The target is the bacterial transcriptional repressor DicA.

Target sequence: MAGTNSDQKSIANRLKSAREQAGLSQGQVAKLVGMHRPTISEIEAGRRSVKAQEVSTFSELYEVSEDWLLSGMEHLTTTIELAARELKGLTPDDLNTVLNTIRRLRTCREADNE

Starting nanobody, numbered sequentially along the chain: QVQLVETGGGLVQAGGSLRLSCATSGFISRVSIMGWYRQAPGKERELVASITRLGVTDYADSVKGRFTISRDNAKNTISLEMNSLKPDDTAVYYCNIKDLRPGGTENWGQGTQVTVSS

Predicted complex (target, then binder):
């Protein structure tokens, strides 16, 4: 998945966004991670793929997950895991109520997409 | 409120070794650069060695191969192992931490004297 042209641009955009959210320049990041600034620029432009070890380094530096950098999906996965734990102890009646609520929310969201 | 305390200075003969340690009172951010500077009498303070939380090091040319900077993340300490000391290494050594975020602080220790006798 990482390494296709489309994936490379998406990862590049998330890396640039994470750097900007941290308030760091490309030069500062280069110094912090031991790279040349032009290399950071090429990665963020999507002209250079990011290596697996580099993903780990940026994840640690920017305090974001590798999953988010690679795919953008970290927060939803964690929320689903929490929801699964909360559902485990429900009675059948309570579970049905939750399922009906989920169905209503999905129907409402589909109408909003019109 | 970040306090830096250097220890390990002293008098040593040329060719000898010393290990400096810097204890911090607080958390070192992931975007901080930590380092040792030194200042000899009549000279400007100069960078000796720096290290990032990711372990990226940099050294002044005058100390490469003789000095090693290291960090213990769990103890929030920064160490400088100095080998093959020369009289030219005589100086007050200062620990420094600079947070690179906008509005980030730079903190200095009070310094520890290193004297290398010939």
């Amino acid at each position: 998945m990482a390494g296709t042209n489309s994936d490379q641009k998406s990862i590049a955009n998330r890396l640039k966004s994470a750097r900007e959210q941290a308030g760091l320049s490309q030069g500062q990041v280069a110094k912090l991670v031991g790279m040349h600034r032009p290399t950071i620029s090429e990665i963020e432009a999507g002209r250079r793929s990011v290596k697996a070890q580099e993903v780990s380094t940026f994840s640690e530096l920017y305090e974001v997950s590798e999953d988010w950098l690679l795919s953008g999906m970290e927060h939803l996965t964690t929320t689903i895991e929490l929801a699964a734990r909360e559902l485990k102890g429900l009675t059948p009646d309570d579970l049905n109520t939750v399922l009906n609520t989920i169905r209503r929310l999905r129907t409402c969201r589909e109408a909003d997409n019109e | 409120q970040v306090q830096l305390v250097e220890t390990g200075g002293g008098l040593v003969q040329a060719g000898g070794s010393l290990r400096l340690s810097c204890a911090t009172s607080g958390f070192i951010s992931r975007v901080s650069i930590m380092g040792w500077y030194r200042q000899a009498p009549g000279k400007e303070r100069e960078l000796v060695a720096s290290i990032t939380r990711l372990g990226v090091t940099d050294y002044a040319d005058s100390v490469k191969g003789r000095f090693t900077i290291s960090r213990d993340n769990a103890k929030n300490t920064i160490s400088l192992e100095m080998n093959s000391l020369k009289p030219d290494d005589t100086a007050v050594y200062y620990c420094n931490i600079k947070d690179l975020r906008p509005g980030g602080t730079e903190n200095w220790g009070q310094g520890t004297q290193v004297t290398v006798s010939s």

All structures and binding effects described here are computed, not measured.

Problem: Say what Leu54Met does to the predicted interaction with the target.

Solution: Nothing notable; the interaction is expected to hold. In the binder's CDR2, Leu54 rests against target Val33, whereas methionine reaches target Thr57, Glu60 and Leu61. The binder's Leu100 also gains a backbone hydrogen bond to target Gln28. One hydrophobic contact seems to be traded for others of similar worth, and the starting sequence remains the working design.

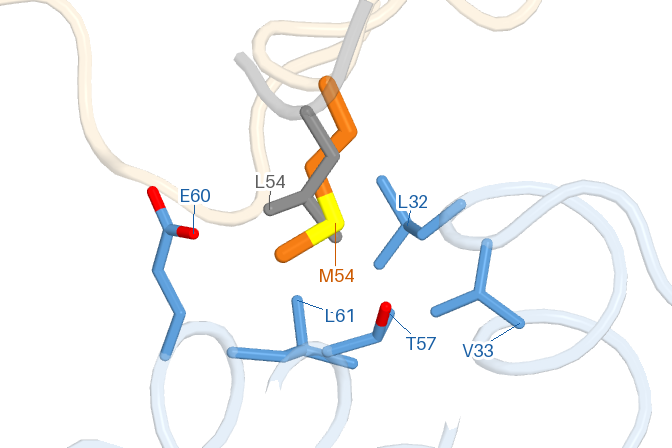
Leu54Met near target Val33, Thr57, Glu60 and Leu61, with the old side chain gray, the new one orange and target residues blue. These views use one predicted model apiece and draw its polar contacts as dashes; the text follows the consensus of the predictions, so the two can differ.

Problem: Explain what Thr52Asn+Val56Gly does to predicted binding.

Solution: It severely impairs predicted binding. In CDR2, Thr52 lies against target Leu32 and hydrogen-bonds to its backbone, while Val56 covers target Val33 and Gly34. The variant has no reliable placement on the target. Asparagine changes the hydrogen-bonding geometry and glycine removes a nonpolar side chain, so either could be responsible. Neither is kept.

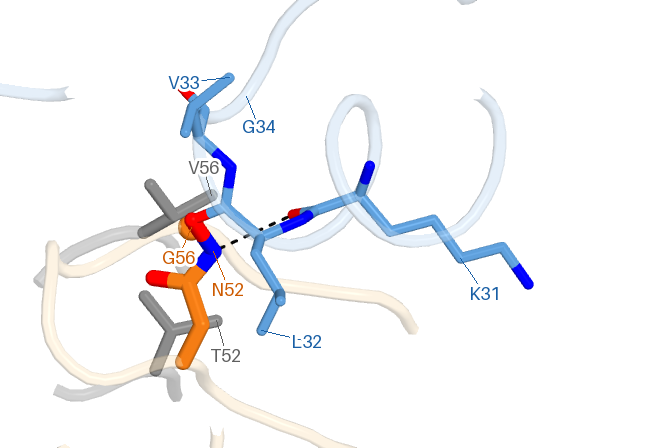
Thr52Asn+Val56Gly beside target Leu32, Val33 and Gly34.

Problem: Does Val31Glu+Leu100Phe compromise predicted binding relative to the working design?

Solution: Yes, badly, and the pair is discarded. Val31 in CDR1 sits in a hydrophobic patch of target Leu24, Leu32 and Leu61, and Leu100 in CDR3 meets target Gln28 and Leu32. The variant cannot be positioned with confidence. A charge among leucines is probably costly, and the phenylalanine ring may also fit poorly.

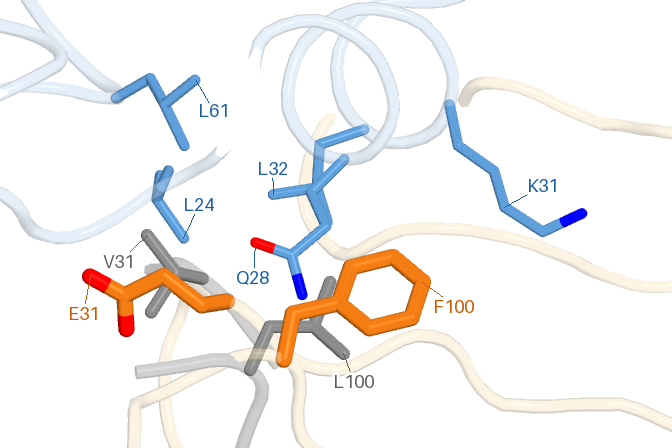
Val31Glu+Leu100Phe with target Leu24, Gln28, Leu32 and Leu61.

Problem: Predict the outcome of Pro102Gly on complex formation.

Solution: Complex formation is predicted to be disfavoured, so proline stays. Pro102 in CDR3 leans on Gly23 in a target loop, while glycine makes no lasting contact. The binder's Arg30 exchanges packing against target Glu60 for a hydrogen bond to its backbone, and Leu100 gains a backbone hydrogen bond to target Gln28. These apparently cannot offset the lost contact and a more flexible CDR3.

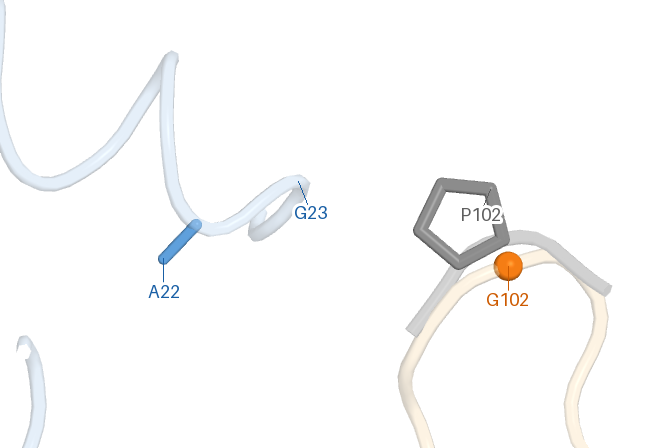
Pro102Gly near target Ala22 and Gly23.

Problem: Is complex formation expected to be favoured or disfavoured by Val31Ala+Pro102Arg?

Solution: Favoured, and this becomes the working design. Ala31 keeps valine's contact with target Leu24 but gives up target Leu32 and Leu61. Arg102 retains proline's contact with target Gly23 and adds a backbone-to-backbone hydrogen bond there; unlike proline, arginine has an amide hydrogen to offer. The binder's Leu100 gains a backbone hydrogen bond to target Gln28, and Arg101 settles against target Leu24. CDR3 may be better seated, though the credit cannot be divided between the substitutions.

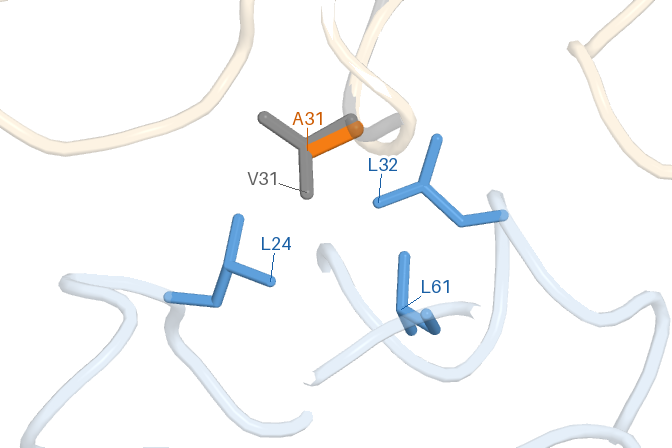
Val31Ala with target Leu24, Leu32 and Leu61.

Problem: Say what Arg30Lys+Arg101Val does to the predicted interaction.

Solution: It loosens the modelled interaction greatly and is dropped. Arg30 in CDR1 spans target Glu60 and Glu63, but lysine meets only the latter. Arg101 lies against target Leu24, whereas valine merely grazes target Ala22, Gly23 and Leu24. Both replacements are shorter, so lost reach is a plausible cause.

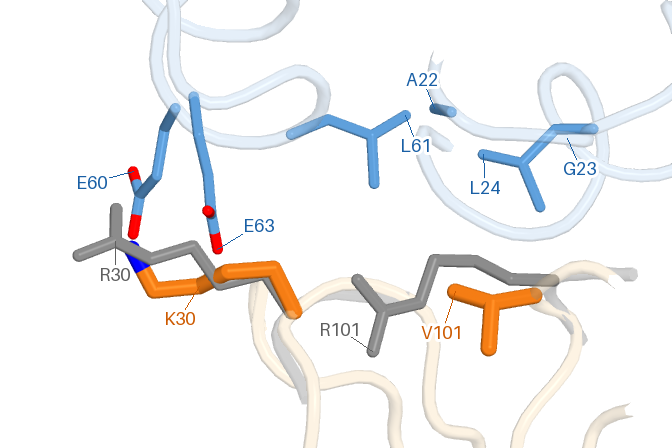
Arg30Lys+Arg101Val with target Ala22, Gly23, Leu24, Glu60 and Glu63.

Problem: Explain what Ile33Gln does to predicted binding.

Solution: It impairs predicted binding, so isoleucine stays. Ile33 in CDR1 presses against Lys31 and Leu32 on a target helix, while glutamine only brushes target Lys31. A leucine and the hydrocarbon stem of a lysine probably suit a nonpolar partner better than an amide.

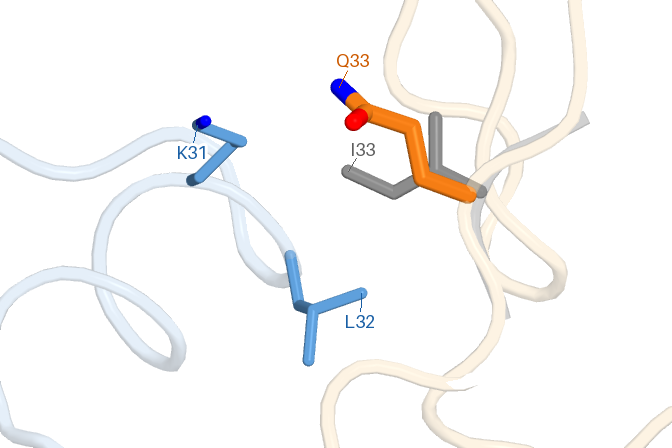
Ile33Gln beside target Lys31 and Leu32.

Problem: Does Glu106Ile compromise predicted binding relative to the working design?

Solution: Yes, and it is not kept. Neither residue at this CDR3 position holds a contact with the target, so the effect appears indirect. The binder's Leu100 picks up target Lys31, and Arg101 gains target Gly23 and a hydrogen bond to the backbone of target Ala22. However, Ala31 loses target Leu24, and Arg102 loses both its packing and its hydrogen bond with target Gly23. Glu106 may help shape the loop.

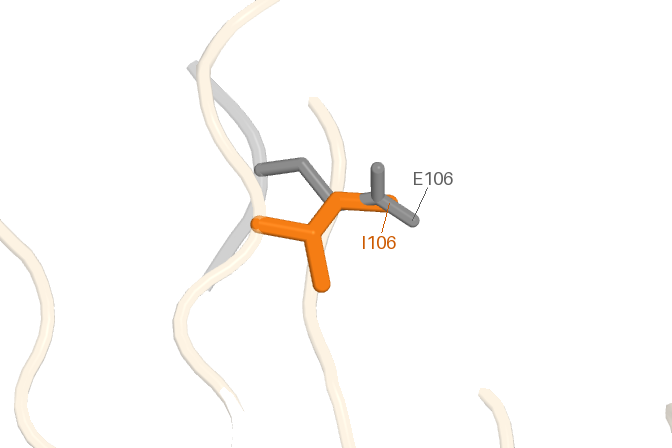
Glu106Ile, with the old binder laid onto the new pose and no target residue close enough to draw.

Problem: Predict the outcome of Leu54Asn+Arg101Met on complex formation.

Solution: Complex formation is predicted to be strongly disfavoured, and the pair is set aside. In the working design, Leu54 meets target Val33 and Glu60, and Arg101 meets target Leu24. The variant finds no dependable binding position. Losing hydrophobic surface at binder position 54, losing charge at 101, or both could account for this.

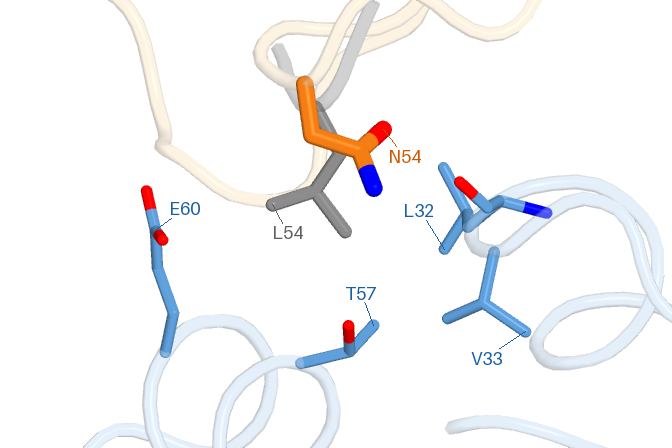
Leu54Asn, laid onto the earlier design's pose, near target Leu32, Val33, Thr57 and Glu60.

Problem: Is complex formation expected to be favoured or disfavoured by Thr52Ile?

Solution: Strongly disfavoured, so threonine stays. Thr52 touches target Leu32 and hydrogen-bonds to its backbone, whereas with isoleucine the binder's placement becomes uncertain. Isoleucine shares threonine's branching but is larger and lacks the hydroxyl, suggesting that this site needs a small hydrogen-bonding side chain.

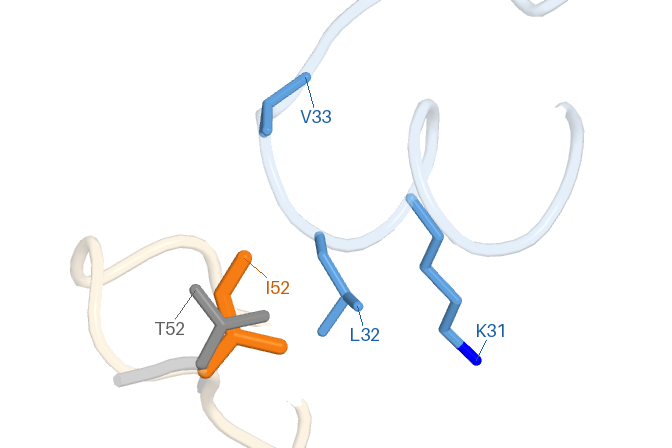
Thr52Ile beside target Lys31, Leu32 and Val33.

Problem: Say what Arg53Tyr does to the predicted interaction.

Solution: It tightens the modelled interaction and joins the working design. Arg53 in CDR2 has no persistent target contact, and tyrosine makes only a glancing one with target Glu60. So light a touch does not readily explain the gain; the ring might help organise CDR2.

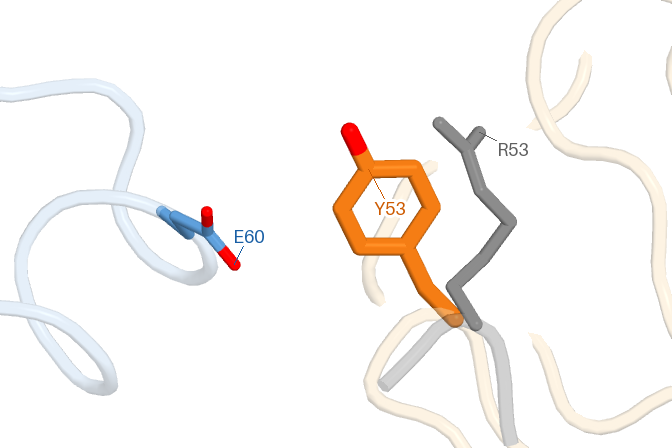
Arg53Tyr near target Glu60.

Problem: Explain what Tyr53Pro+Arg101Lys does to predicted binding.

Solution: It greatly impairs predicted binding and is discarded. Proline loses tyrosine's light touch on target Glu60. Lys101 keeps target Leu24 and adds target Ala22 and a salt bridge to target Glu63, while the binder's Arg102 gains a backbone hydrogen bond with target Ala22. Meanwhile, the binder's Arg30 gives up its packing and salt bridge with target Glu63, and swaps its hydrogen bond to the backbone of target Glu60 for a salt bridge. That rearrangement, or a CDR2 distorted by proline, may outweigh the additions.

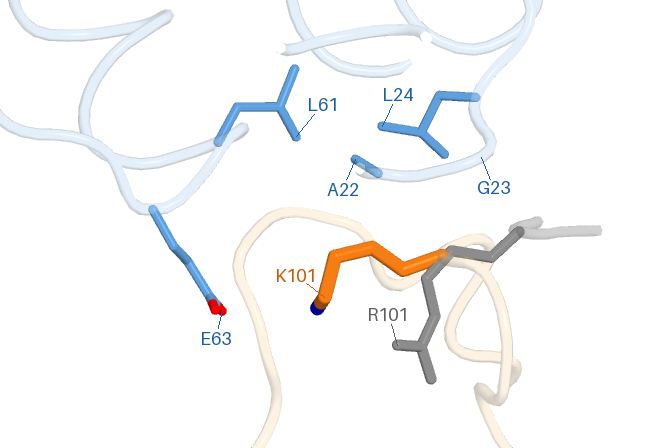
Arg101Lys with target Ala22, Leu24 and Glu63.

Problem: Does Thr52Gln compromise predicted binding relative to the working design?

Solution: Yes, severely, and threonine again stays. Glutamine still touches target Leu32, but its hydrogen bond goes to the backbone of target Lys31 instead, and the binder's Leu54 loses target Val33. The longer side chain probably displaces CDR2, so the ability to hydrogen-bond seems insufficient without the right length.

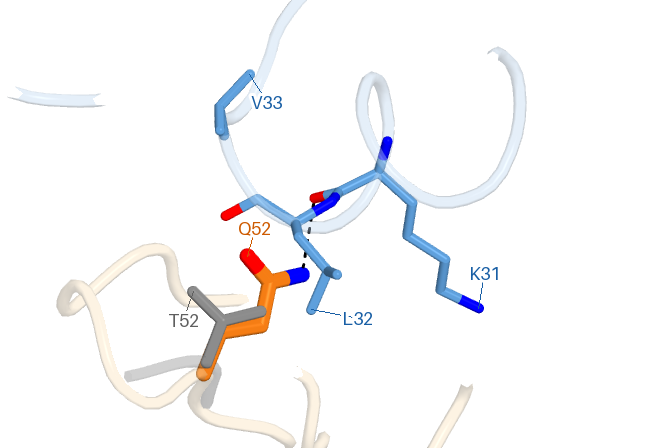
Thr52Gln beside target Lys31, Leu32 and Val33.

Problem: Predict the outcome of Leu54Arg+Arg101Pro on complex formation.

Solution: Complex formation is predicted to be heavily disfavoured, and neither substitution is kept. Arg54 leaves target Val33, lies against and hydrogen-bonds to target Thr57, and forms a salt bridge with target Glu60. Pro101 still meets target Leu24. The binder's Ile33 gains target Leu32 and Arg102 bonds to the backbone of target Gln21, but Arg30 loses its salt bridge to target Glu63. Polar gains may repay little because they compete with water, and proline may also strain CDR3.

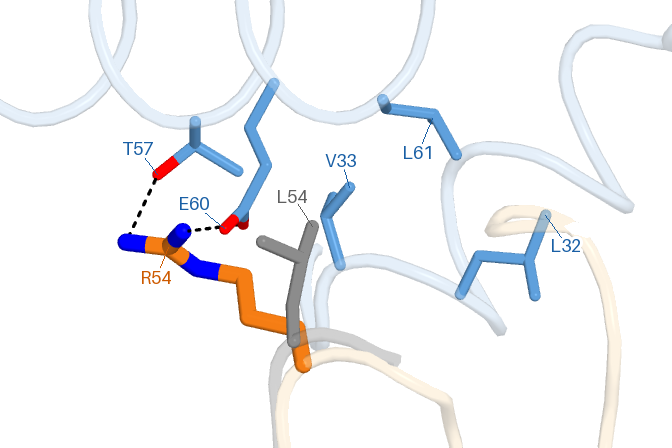
Leu54Arg with target Val33, Thr57 and Glu60.

Problem: Is complex formation expected to be favoured or disfavoured by Thr52Ser+Leu54Asp?

Solution: Disfavoured, so the working design stands. Serine preserves threonine's contact with target Leu32 and the hydrogen bond to its backbone. Aspartate only skims target Leu32, Val33 and Thr57, where leucine sat against target Val33 and Glu60. The binder's Arg30 abandons target Glu63 and trades its hydrogen bond to the backbone of target Glu60 for a salt bridge, while Ile33 gains target Leu32 and Arg101 gains target Ala22. An acid near a valine and a glutamate is the likelier problem, although serine is not tested alone.

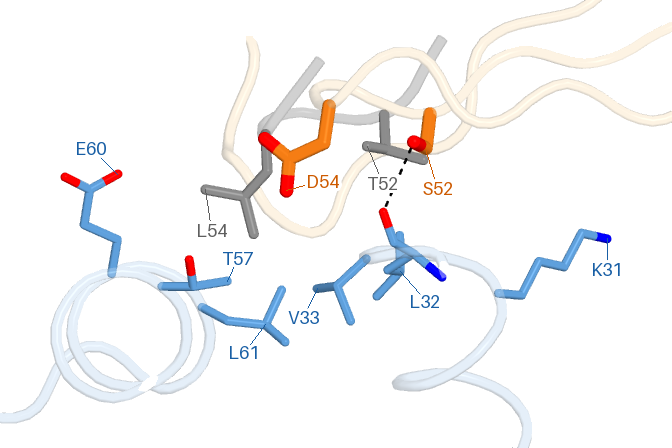
Thr52Ser+Leu54Asp with target Leu32, Val33, Thr57 and Glu60.

Problem: Say what Ile33Tyr+Arg101Lys does to the predicted interaction.

Solution: It loosens the modelled interaction greatly and is dropped. Tyr33 meets target Lys31 and Lys101 meets target Leu24, just as their predecessors do. The losses lie elsewhere: the binder's Arg30 loses its salt bridge to target Glu63, and Leu54 loses target Val33. The bulky ring or the shorter basic side chain may shift the binder's fit.

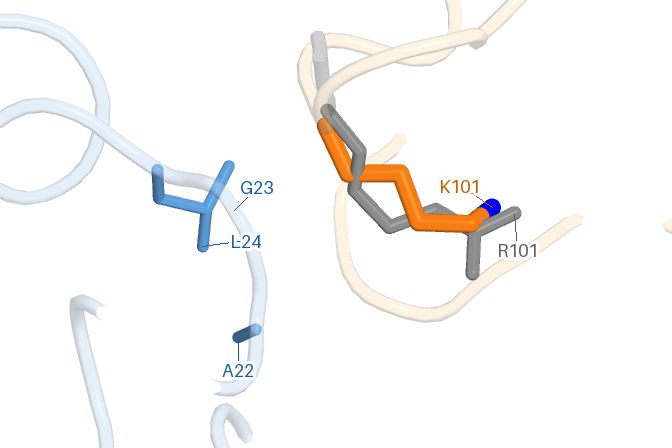
Arg101Lys near target Ala22, Gly23 and Leu24.

Problem: Explain what Arg30Met+Thr52Met does to predicted binding.

Solution: It sharply impairs predicted binding and is not adopted. Met30 touches target Glu60 and Leu61, but lacks arginine's hydrogen bond to the backbone of target Glu60 and salt bridge to target Glu63. Met52 touches target Lys31 and Leu32 without threonine's hydrogen bond. The binder's Ala31, Ile33 and Leu54 lose target Leu24, Lys31 and Glu60, respectively. CDR3 gains contacts with target Ala22 and an Arg101 salt bridge to target Glu63, which apparently cannot replace the lost polar anchors.

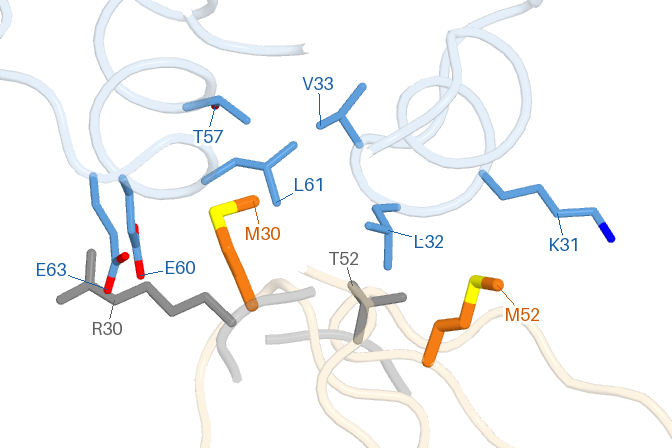
Arg30Met+Thr52Met with target Lys31, Leu32, Glu60, Leu61 and Glu63.

Problem: Does Tyr53Asn+Arg101Ser compromise predicted binding relative to the working design?

Solution: Yes, substantially, and the pair is discarded. Asparagine loses tyrosine's faint contact with target Glu60. Serine gives up arginine's packing against target Leu24, only grazing it and target Ala22 and Gly23. The binder's Arg30 also loses its salt bridge to target Glu63. Both side chains may be too small to support the interface.

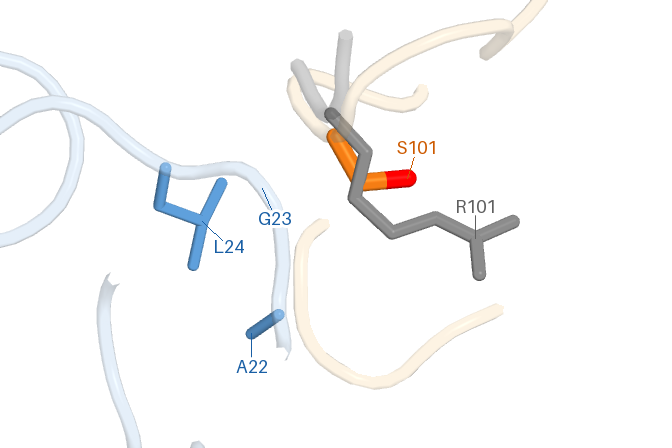
Arg101Ser near target Ala22, Gly23 and Leu24.

The best design overall carries Val31Ala+Arg53Tyr+Pro102Arg. It is predicted to bind far better than the start, with a confidently modelled interface.

Final sequence: QVQLVETGGGLVQAGGSLRLSCATSGFISRASIMGWYRQAPGKERELVASITYLGVTDYADSVKGRFTISRDNAKNTISLEMNSLKPDDTAVYYCNIKDLRRGGTENWGQGTQVTVSS

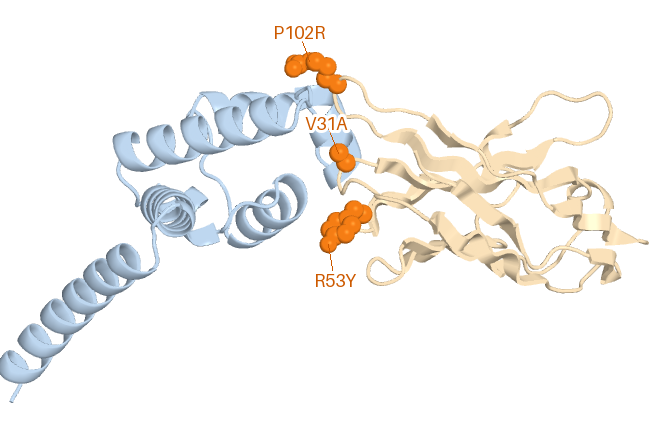
The final complex, with the target pale blue, the binder pale orange and the side chains that differ from the start as orange spheres.

The predictions favour a binder that covers DicA's nonpolar surface and fastens onto its backbone. The clearest preference is at binder position 52, for a small hydroxyl side chain bonded to the backbone of target Leu32. Around it, nonpolar side chains suit the target helix: binder Ile33 against target Lys31, Leu54 and Val56 against target Val33, and Leu100 against target Gln28 and Leu32. Methionine is also tolerated at binder position 54, and tyrosine is preferred to arginine at 53 for reasons the contacts leave unclear.

At the edges, the predictions favour binder Arg30 reaching target Glu60 and Glu63, Ala31 and Arg101 against target Leu24, and Arg102 pairing backbones with target Gly23. Support for these choices comes from paired substitutions, so their individual worth is uncertain.

The predictions argue against larger side chains at binder position 52, glutamine at 33, glycine at 102 and isoleucine at 106, even though that last position lies off the interface. With less certainty, they also discourage charged or polar residues at 54, an acid at 31, and replacing Arg30 or Arg101. New salt bridges are no assurance of better predicted binding when existing contacts are lost along the way.